Tuning a minibinder against a Flavobacterium micrococcal nuclease

The starting design is an 81-residue helical minibinder that lays its third helix across the strands of a micrococcal nuclease from Flavobacterium, with the first and fourth helices making contacts on the flanks. All structures and outcomes here come from computation, with no experiments behind them.

Target sequence: MKKNLLLLFLVFASVVSAQEATPTIENINSFEGKTITICEKVTGVHETKGENVILNFGKAYPNNAFSIIIFKRDREKFSYNPLEFLNEKTICITGTVIMYKGKPEIVIKYESEIVIK

Starting binder: MSAKEEVIEYIRENVGPEEAERFIGEFEELYDRLAARNPAFAEAAPRIFDEDTSPEEFVRQALEYLKKKLAEVEAREAAAQ

Folding the sequences together gives this model.
């Protein structure tokens, strides 16, 4: 009588989480209307006529992948000057993606929505 | 101050009083409808301040923005039924 070897199948059930793709500078356009967190290096900073602060990400303006805007009314909620302090830093931004003139933009209202790495 | 209040204050200060109340009424109605769907789309309305435009052109562009976004959101909702 041949002894049958009991093969113990450890079924590693790969739990594939049905999560959305991680937001990146390559896919951010697909997140319009959604709240995301994205971490990128600030590549440019600009103050607008309305005294709003714009931070650009990715390539240099006008080819930047996305921007954040801090409106004048919200600048005073920051403990630092975002026009000066954030340039060239890597930051993580949490906010809702909107499209402005065909480019992704995130409105930032509070300092807590930015985490400096 | 909210984004809504910022635009309303701008209209009162920069648009003639004969027209300001009519523009504010239309703006508020569109703003509130859009904000009920997605507040972030409505909160971007002050971005128009960065345009090099007259106050009356600013109001027109702000209303156009709200109308366009509302139509886009409503179309997406209809397609998702």
């Amino acid at each position: 009588m041949k002894k049958n070897l009991l093969l113990l199948f450890l079924v590693f059930a790969s739990v594939v989480s049905a999560q959305e793709a991680t937001p990146t500078i390559e896919n951010i356009n697909s997140f319009e209307g959604k709240t995301i967190t994205i971490c990128e290096k600030v590549t440019g900073v600009h103050e607008t006529k309305g005294e709003n602060v714009i931070l650009n990400f990715g390539k240099a303006y006008p080819n930047n992948a996305f921007s954040i805007i801090i409106f004048k009314r919200d600048r005073e909620k920051f403990s630092y000057n975002p026009l000066e302090f954030l340039n060239e830093k890597t930051i993580c931004i949490t906010g809702t993606v909107i499209m402005y003139k065909g480019k992704p933009e995130i409105v930032i209202k509070y300092e807590s929505e930015i985490v400096i790495k | 101050m909210s984004a809504k209040e910022e635009v309303i204050e701008y209209i009162r200060e920069n648009v003639g009083p004969e027209e300001a109340e009519r523009f504010i009424g239309e703006f508020e109605e569109l703003y509130d409808r859009l904000a009920a769907r997605n507040p972030a789309f409505a909160e971007a309305a002050p971005r128009i301040f960065d345009e090099d435009t007259s106050p009356e052109e600013f109001v027109r562009q702000a209303l156009e923005y709200l109308k366009k976004k509302l139509a886009e959101v409503e179309a997406r909702e209809a397609a998702a039924q």

On helix 3, the binder's A40, F41, A44, P46 and R47 cover a largely nonpolar target patch that includes I69, F71, T96, I98 and Y100. Binder D50 hydrogen bonds to target T48, G50 and N52. Salt bridges surround this center, with binder acids meeting the target's K49, R73, K101 and K109, and binder K69 and R76 meeting target E32. Each round mutates the best design so far, called the parent, and is compared with it. Mutations always refer to the binder.

Round 1 combines E6W and E51Q. E6 forms a salt bridge with target R73, while E51 pairs with target K101 and hydrogen bonds to target Y100. The variant ranks far worse and has no reliable placement on the target, so it is dropped. Removing two negative charges that face basic residues is the likely cost.

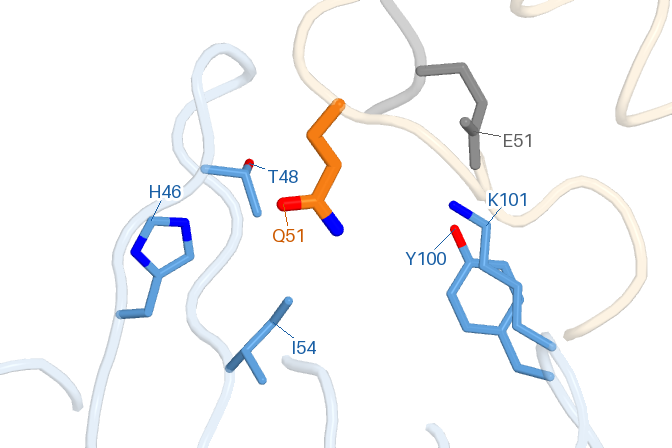
E51Q near target H46, T48, I54, Y100 and K101, with the old side chain gray, the new one orange and target residues blue. Here and below, any dashes link polar atoms that lie close in one sampled model; the text follows the consensus of the predictions, so the two can differ.

Round 2 pairs E6W with A3W, replacing the glutamate that meets target R73 and an alanine that only grazes it. Predicted binding is much weaker, and the bound arrangement is uncertain. E6W is common to both setbacks, which suggests the salt bridge matters, although it has not been changed alone.

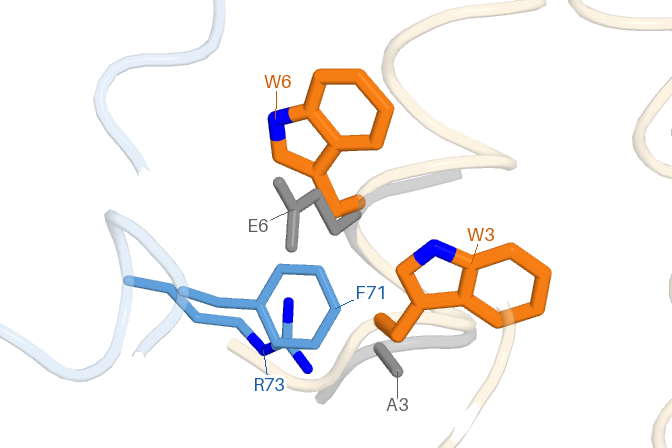
E6W and A3W laid onto the parent's pose, beside target F71 and R73.

Round 3 makes F41Y and R47H. F41 rests against target E32, G33 and I98, while R47 lies along target I69, F71 and Y100 and forms a salt bridge with target E105. The pair ranks better and becomes the parent. Y41 keeps the I98 contact, also packs against target M99, and hydrogen bonds to target E32 and the M99 backbone. H47 retains the arginine's neighbors, with a hydrogen bond to E105 replacing the salt bridge.

Nearby, binder Y65 now meets target Y100, and binder K69 leaves target E32 for the M99 backbone. Hydrogen bonds from binder N38 to target G33 and from binder E51 to target Y100 disappear. Rings that both pack and hydrogen bond plausibly suit this mixed surface, but the credit cannot be divided between the two mutations.

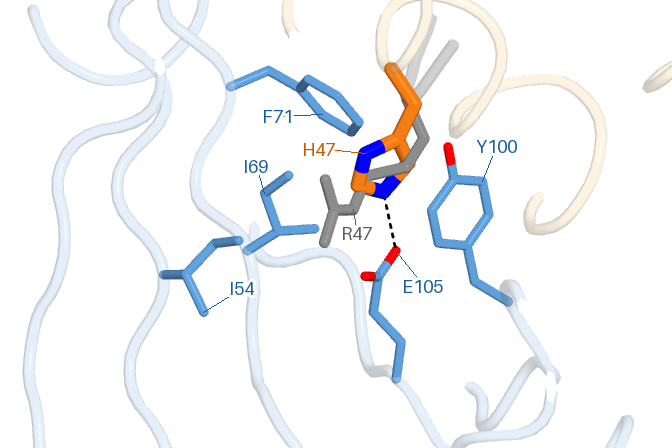
R47H among target I54, I69, F71, Y100 and E105.

Round 4 introduces M1Q and E43Q. M1 brushes target R73, and E43 lies against target K109 in a salt bridge. The change is computed to be unfavorable, and no dependable pose emerges. Glutamine has nearly the shape of glutamate without its charge, so the lost attraction to K109 is a reasonable suspect.

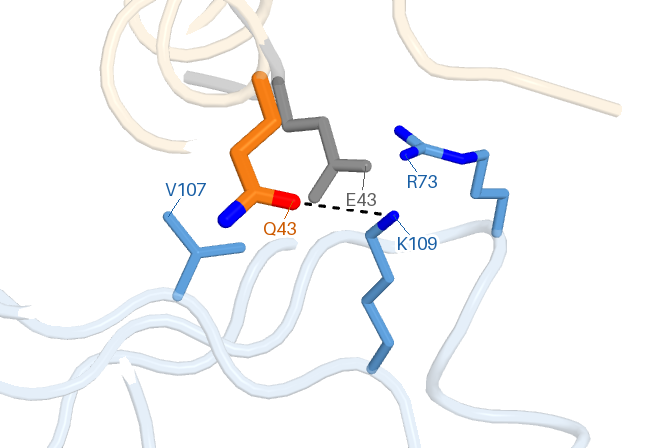
E43Q beside target R73, V107 and K109.

In round 5, E43M replaces that same partner of target K109, and K69I replaces the lysine bonded to the target's M99 backbone. The modelled interaction gets weaker, leaving the new contacts unclear. Nonpolar side chains can reproduce neither polar interaction, and the result again fits a preference for negative charge at binder position 43.

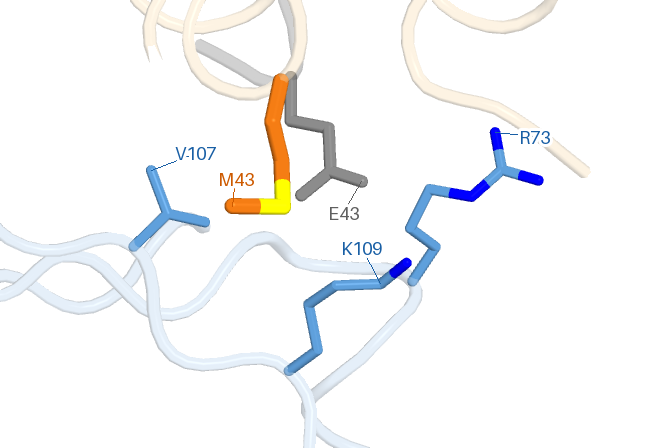
E43M with target R73, V107 and K109.

Round 6 tries Y41F and D50Y. The Y41 hydroxyl serves the target's E32 and M99 region, and D50 hydrogen bonds to target T48, N52 and the G50 backbone. Together these are predicted to diminish binding sharply, with no convincing pose. Because the starting design docks with F41, suspicion falls mainly on D50Y, where a bulky ring is unlikely to reproduce a compact carboxylate's bonds.

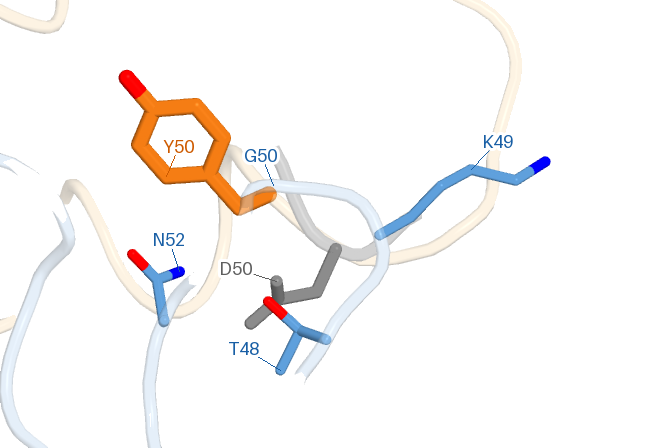
D50Y next to target T48, K49, G50 and N52.

Round 7 makes A40G and K69V. A40 sits against target T96, and K69 reaches the target's M99 backbone. This ranks worse. G40 only skims target T96, I98 and V107, and V69 has no lasting contact. Binder Y65 also leaves target Y100, though binder E43 gains packing against target V107. The lost contacts probably outweigh that gain, and glycine may loosen the helix.

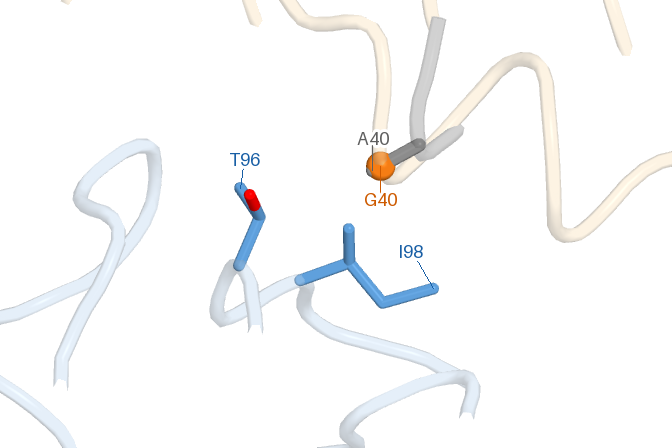
A40G beside target T96 and I98.

Round 8 changes helix 4 with Y65P and K69A, at residues touching target Y100 and the M99 backbone, respectively. Predicted binding is far weaker, and the binder cannot be placed with confidence. Besides removing both side chains, the pair puts proline inside a helix, where its missing backbone NH probably disrupts the fold.

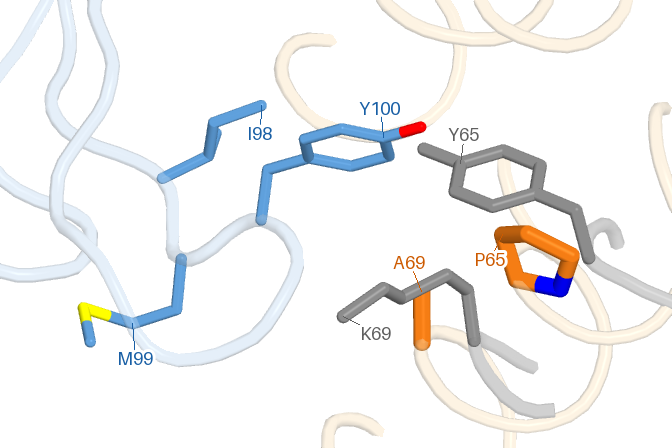
Y65P and K69A near target I98, M99 and Y100.

Round 9 brings Y41D and R76E. Both old residues engage target E32, Y41 by a hydrogen bond and R76 by a salt bridge, and Y41 also covers target I98 and M99. The result is computed to be strongly unfavorable. There is no trustworthy pose to inspect, but two new acids facing a glutamate should be repelled, and aspartate cannot replace the ring's packing.

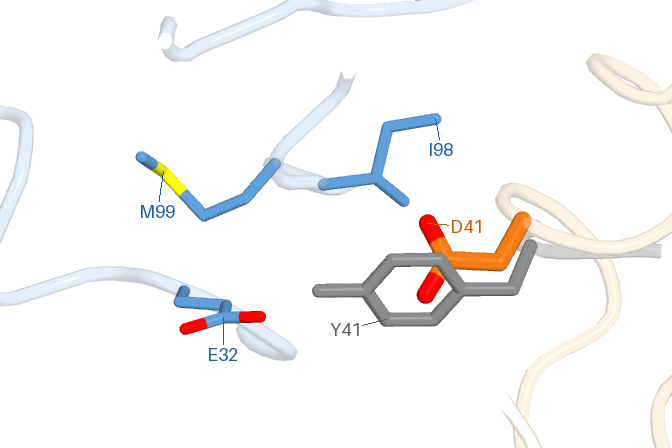
Y41D laid onto the parent's pose, with target E32, I98 and M99.

Round 10 combines A40S, E43Q and F49Y. A40 touches target T96, E43 pairs with target K109, and F49 makes a backbone-to-backbone hydrogen bond with target G50. The variant ranks far worse and lacks a well-defined pose. The drop exceeds that of round 4, which also includes E43Q, so the added hydroxyls at binder positions 40 or 49 may carry their own cost.

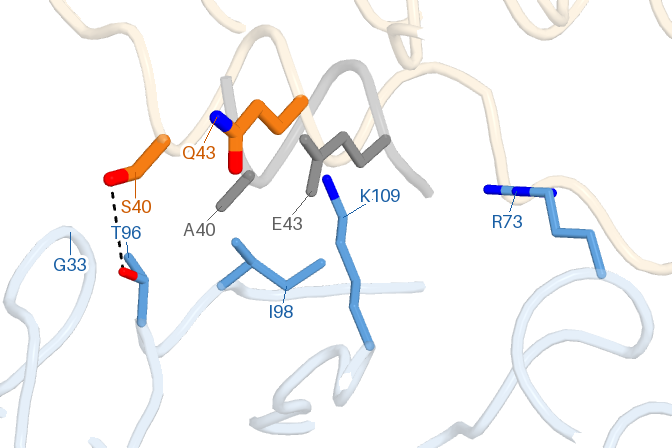
E43Q and A40S with target G33, R73, T96, I98 and K109.

Round 11 makes A44S and D52E. A44 lightly touches target F71, I98, E105 and V107, while D52 forms a salt bridge with target K49. The modelled interaction gets weaker. S44 grazes only I98, and E52 holds no steady contact despite keeping the charge. Binder Y41 loses its hydrogen bonds and its packing against target M99, while binder N38 and K69 regain their starting contacts. Glutamate may be too long to meet K49 well, or serine may fit the mostly nonpolar patch poorly.

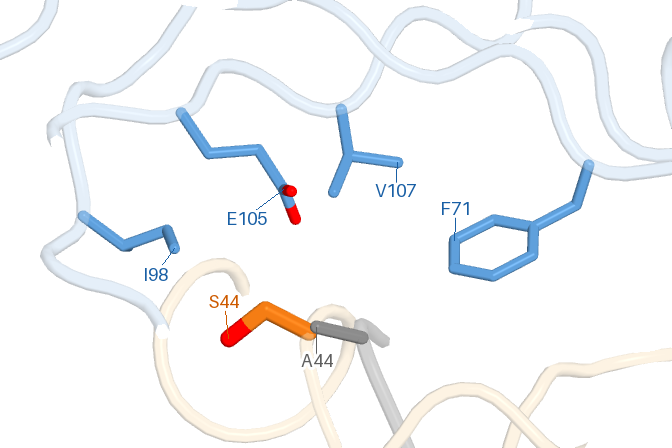
A44S among target F71, I98, E105 and V107.

Round 12 tests F49W, D52W and R76E, at residues that contact target G50, K49 and E32, respectively. This set is predicted to diminish binding greatly, and its placement is unresolved. Likely causes are the two lost salt bridges and the acid now facing E32. The G50 bond uses backbone atoms, so it says little about the effect of F49W.

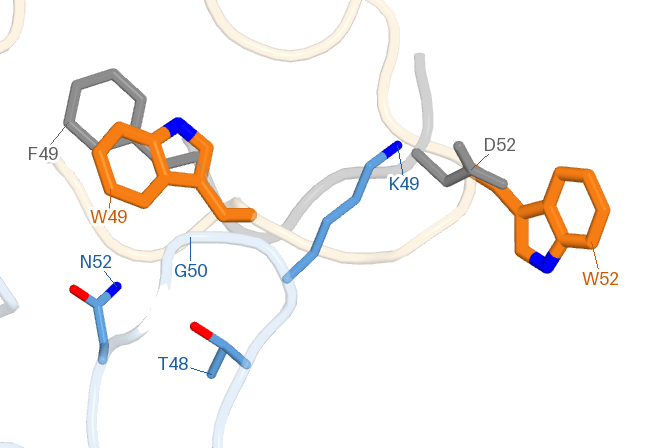
F49W and D52W beside target T48, K49, G50 and N52.

Round 13 pairs A40G with D52W, changing the binder's contacts with target T96 and K49. It ranks far worse, without a credible docked structure. A40G is part of a milder loss in round 7, which points toward D52W, and every replacement of D52 so far is consistent with a need for the short acid.

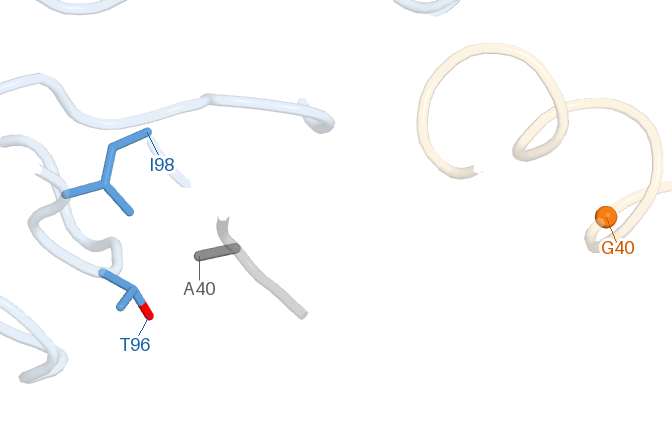
A40G laid onto the parent's pose, near target T96 and I98.

Round 14 makes Y41H, E51W and R76K. Y41 contacts target E32, I98 and M99. E51 pairs with target K101 and has a backbone hydrogen bond to target K49, and R76 pairs with target E32. Predicted binding is much weaker, with no reliable pose, so the round 3 design remains the parent. Tryptophan removes a charge, and the shorter histidine and lysine may not reach the old partners.

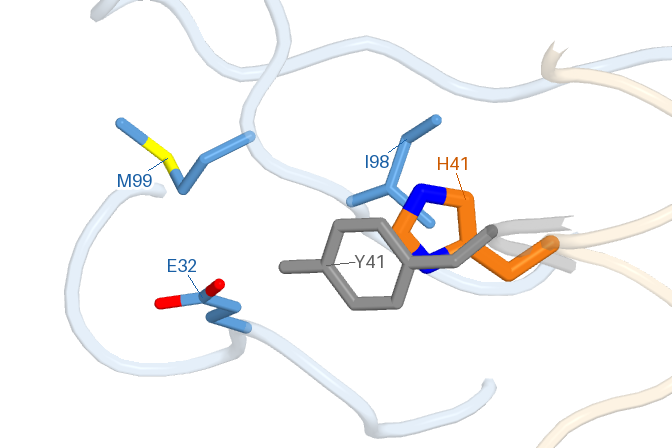
Y41H laid onto the parent's pose, beside target E32, I98 and M99.

Round 15 introduces A36E in helix 2 and T53V in the loop after helix 3. A36 has no persistent target contact, and T53 just brushes target K49. The modelled interaction gets much stronger, making this the new parent. Neither new side chain steadily touches the target. Binder E43 gains a salt bridge with target R73, while packing is lost between binder Y41 and target E32 and M99, and between binder Y65 and target Y100. These contacts do not explain so large a gain. A shift in the binder's conformation or overall charge is possible.

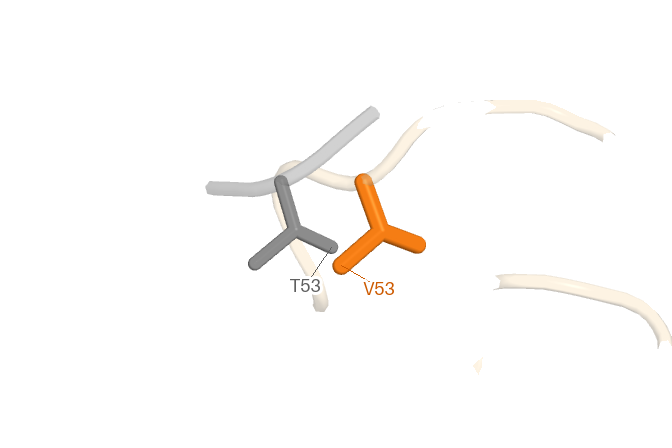
T53V, with no target residue close enough to be drawn.

Round 16 combines A3I, A45V and V73A. A3 grazes target R73, while binder A45 and V73 make no steady target contact. The combination is predicted to boost binding and is kept. I3 now packs against target R73, and binder M1 gains a backbone hydrogen bond to it. That arginine loses its salt bridge with binder E43 and its packing with binder E6, though the E6 salt bridge survives. Binder V45 and A73 still lack steady target contacts. Isoleucine may suit the arginine's nonpolar stem, but it is not tested alone, and the tryptophan tried here in round 2 comes with E6W, so the two cannot be compared directly.

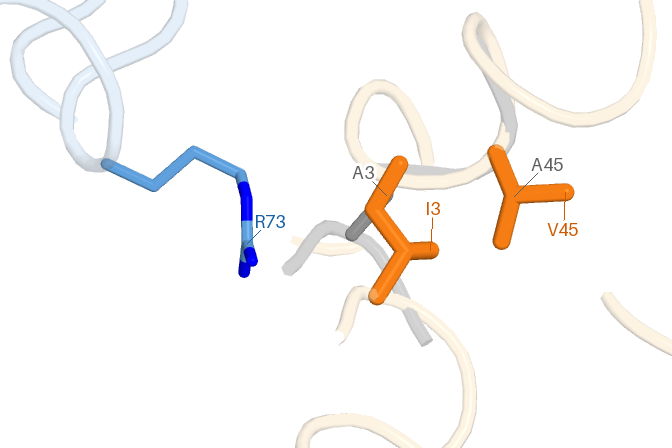
A3I and A45V with target R73.

The round 16 design is the best overall, carrying A3I, A36E, F41Y, A45V, R47H, T53V and V73A. It ranks far better than the start, and its interface is predicted with confidence.

Final binder: MSIKEEVIEYIRENVGPEEAERFIGEFEELYDRLAERNPAYAEAVPHIFDEDVSPEEFVRQALEYLKKKLAEAEAREAAAQ

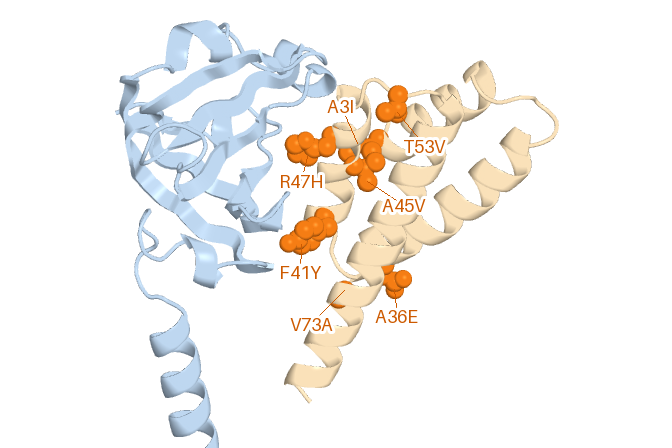
The whole final complex, with the target pale blue, the binder pale orange and side chains that differ from the start as orange spheres.

For this target, the predictions favor a central helix with compact nonpolar residues at binder positions 40, 44 and 46, facing the target's T96, I98 and F71, alongside rings that can hydrogen bond. Binder Y41 fills that role at target E32, I98 and M99, and binder H47 does so at target F71, Y100 and E105. They also favor short acids at binder positions 50 and 52 for the target's stretch from T48 to N52.

Around the rim, the preferred designs keep complementary charges, with binder E6, E43, E51 and R76 facing target R73, K109, K101 and E32, respectively, and binder I3 adding packing at R73. A36E and T53V are worth keeping as a pair, even though their predicted benefit is unexplained. Since every round changes several residues, the cautions are inferences: avoid neutral or bulky replacements for the interface acids, new acids facing target E32, and glycine or proline substitutions in the contacting helices.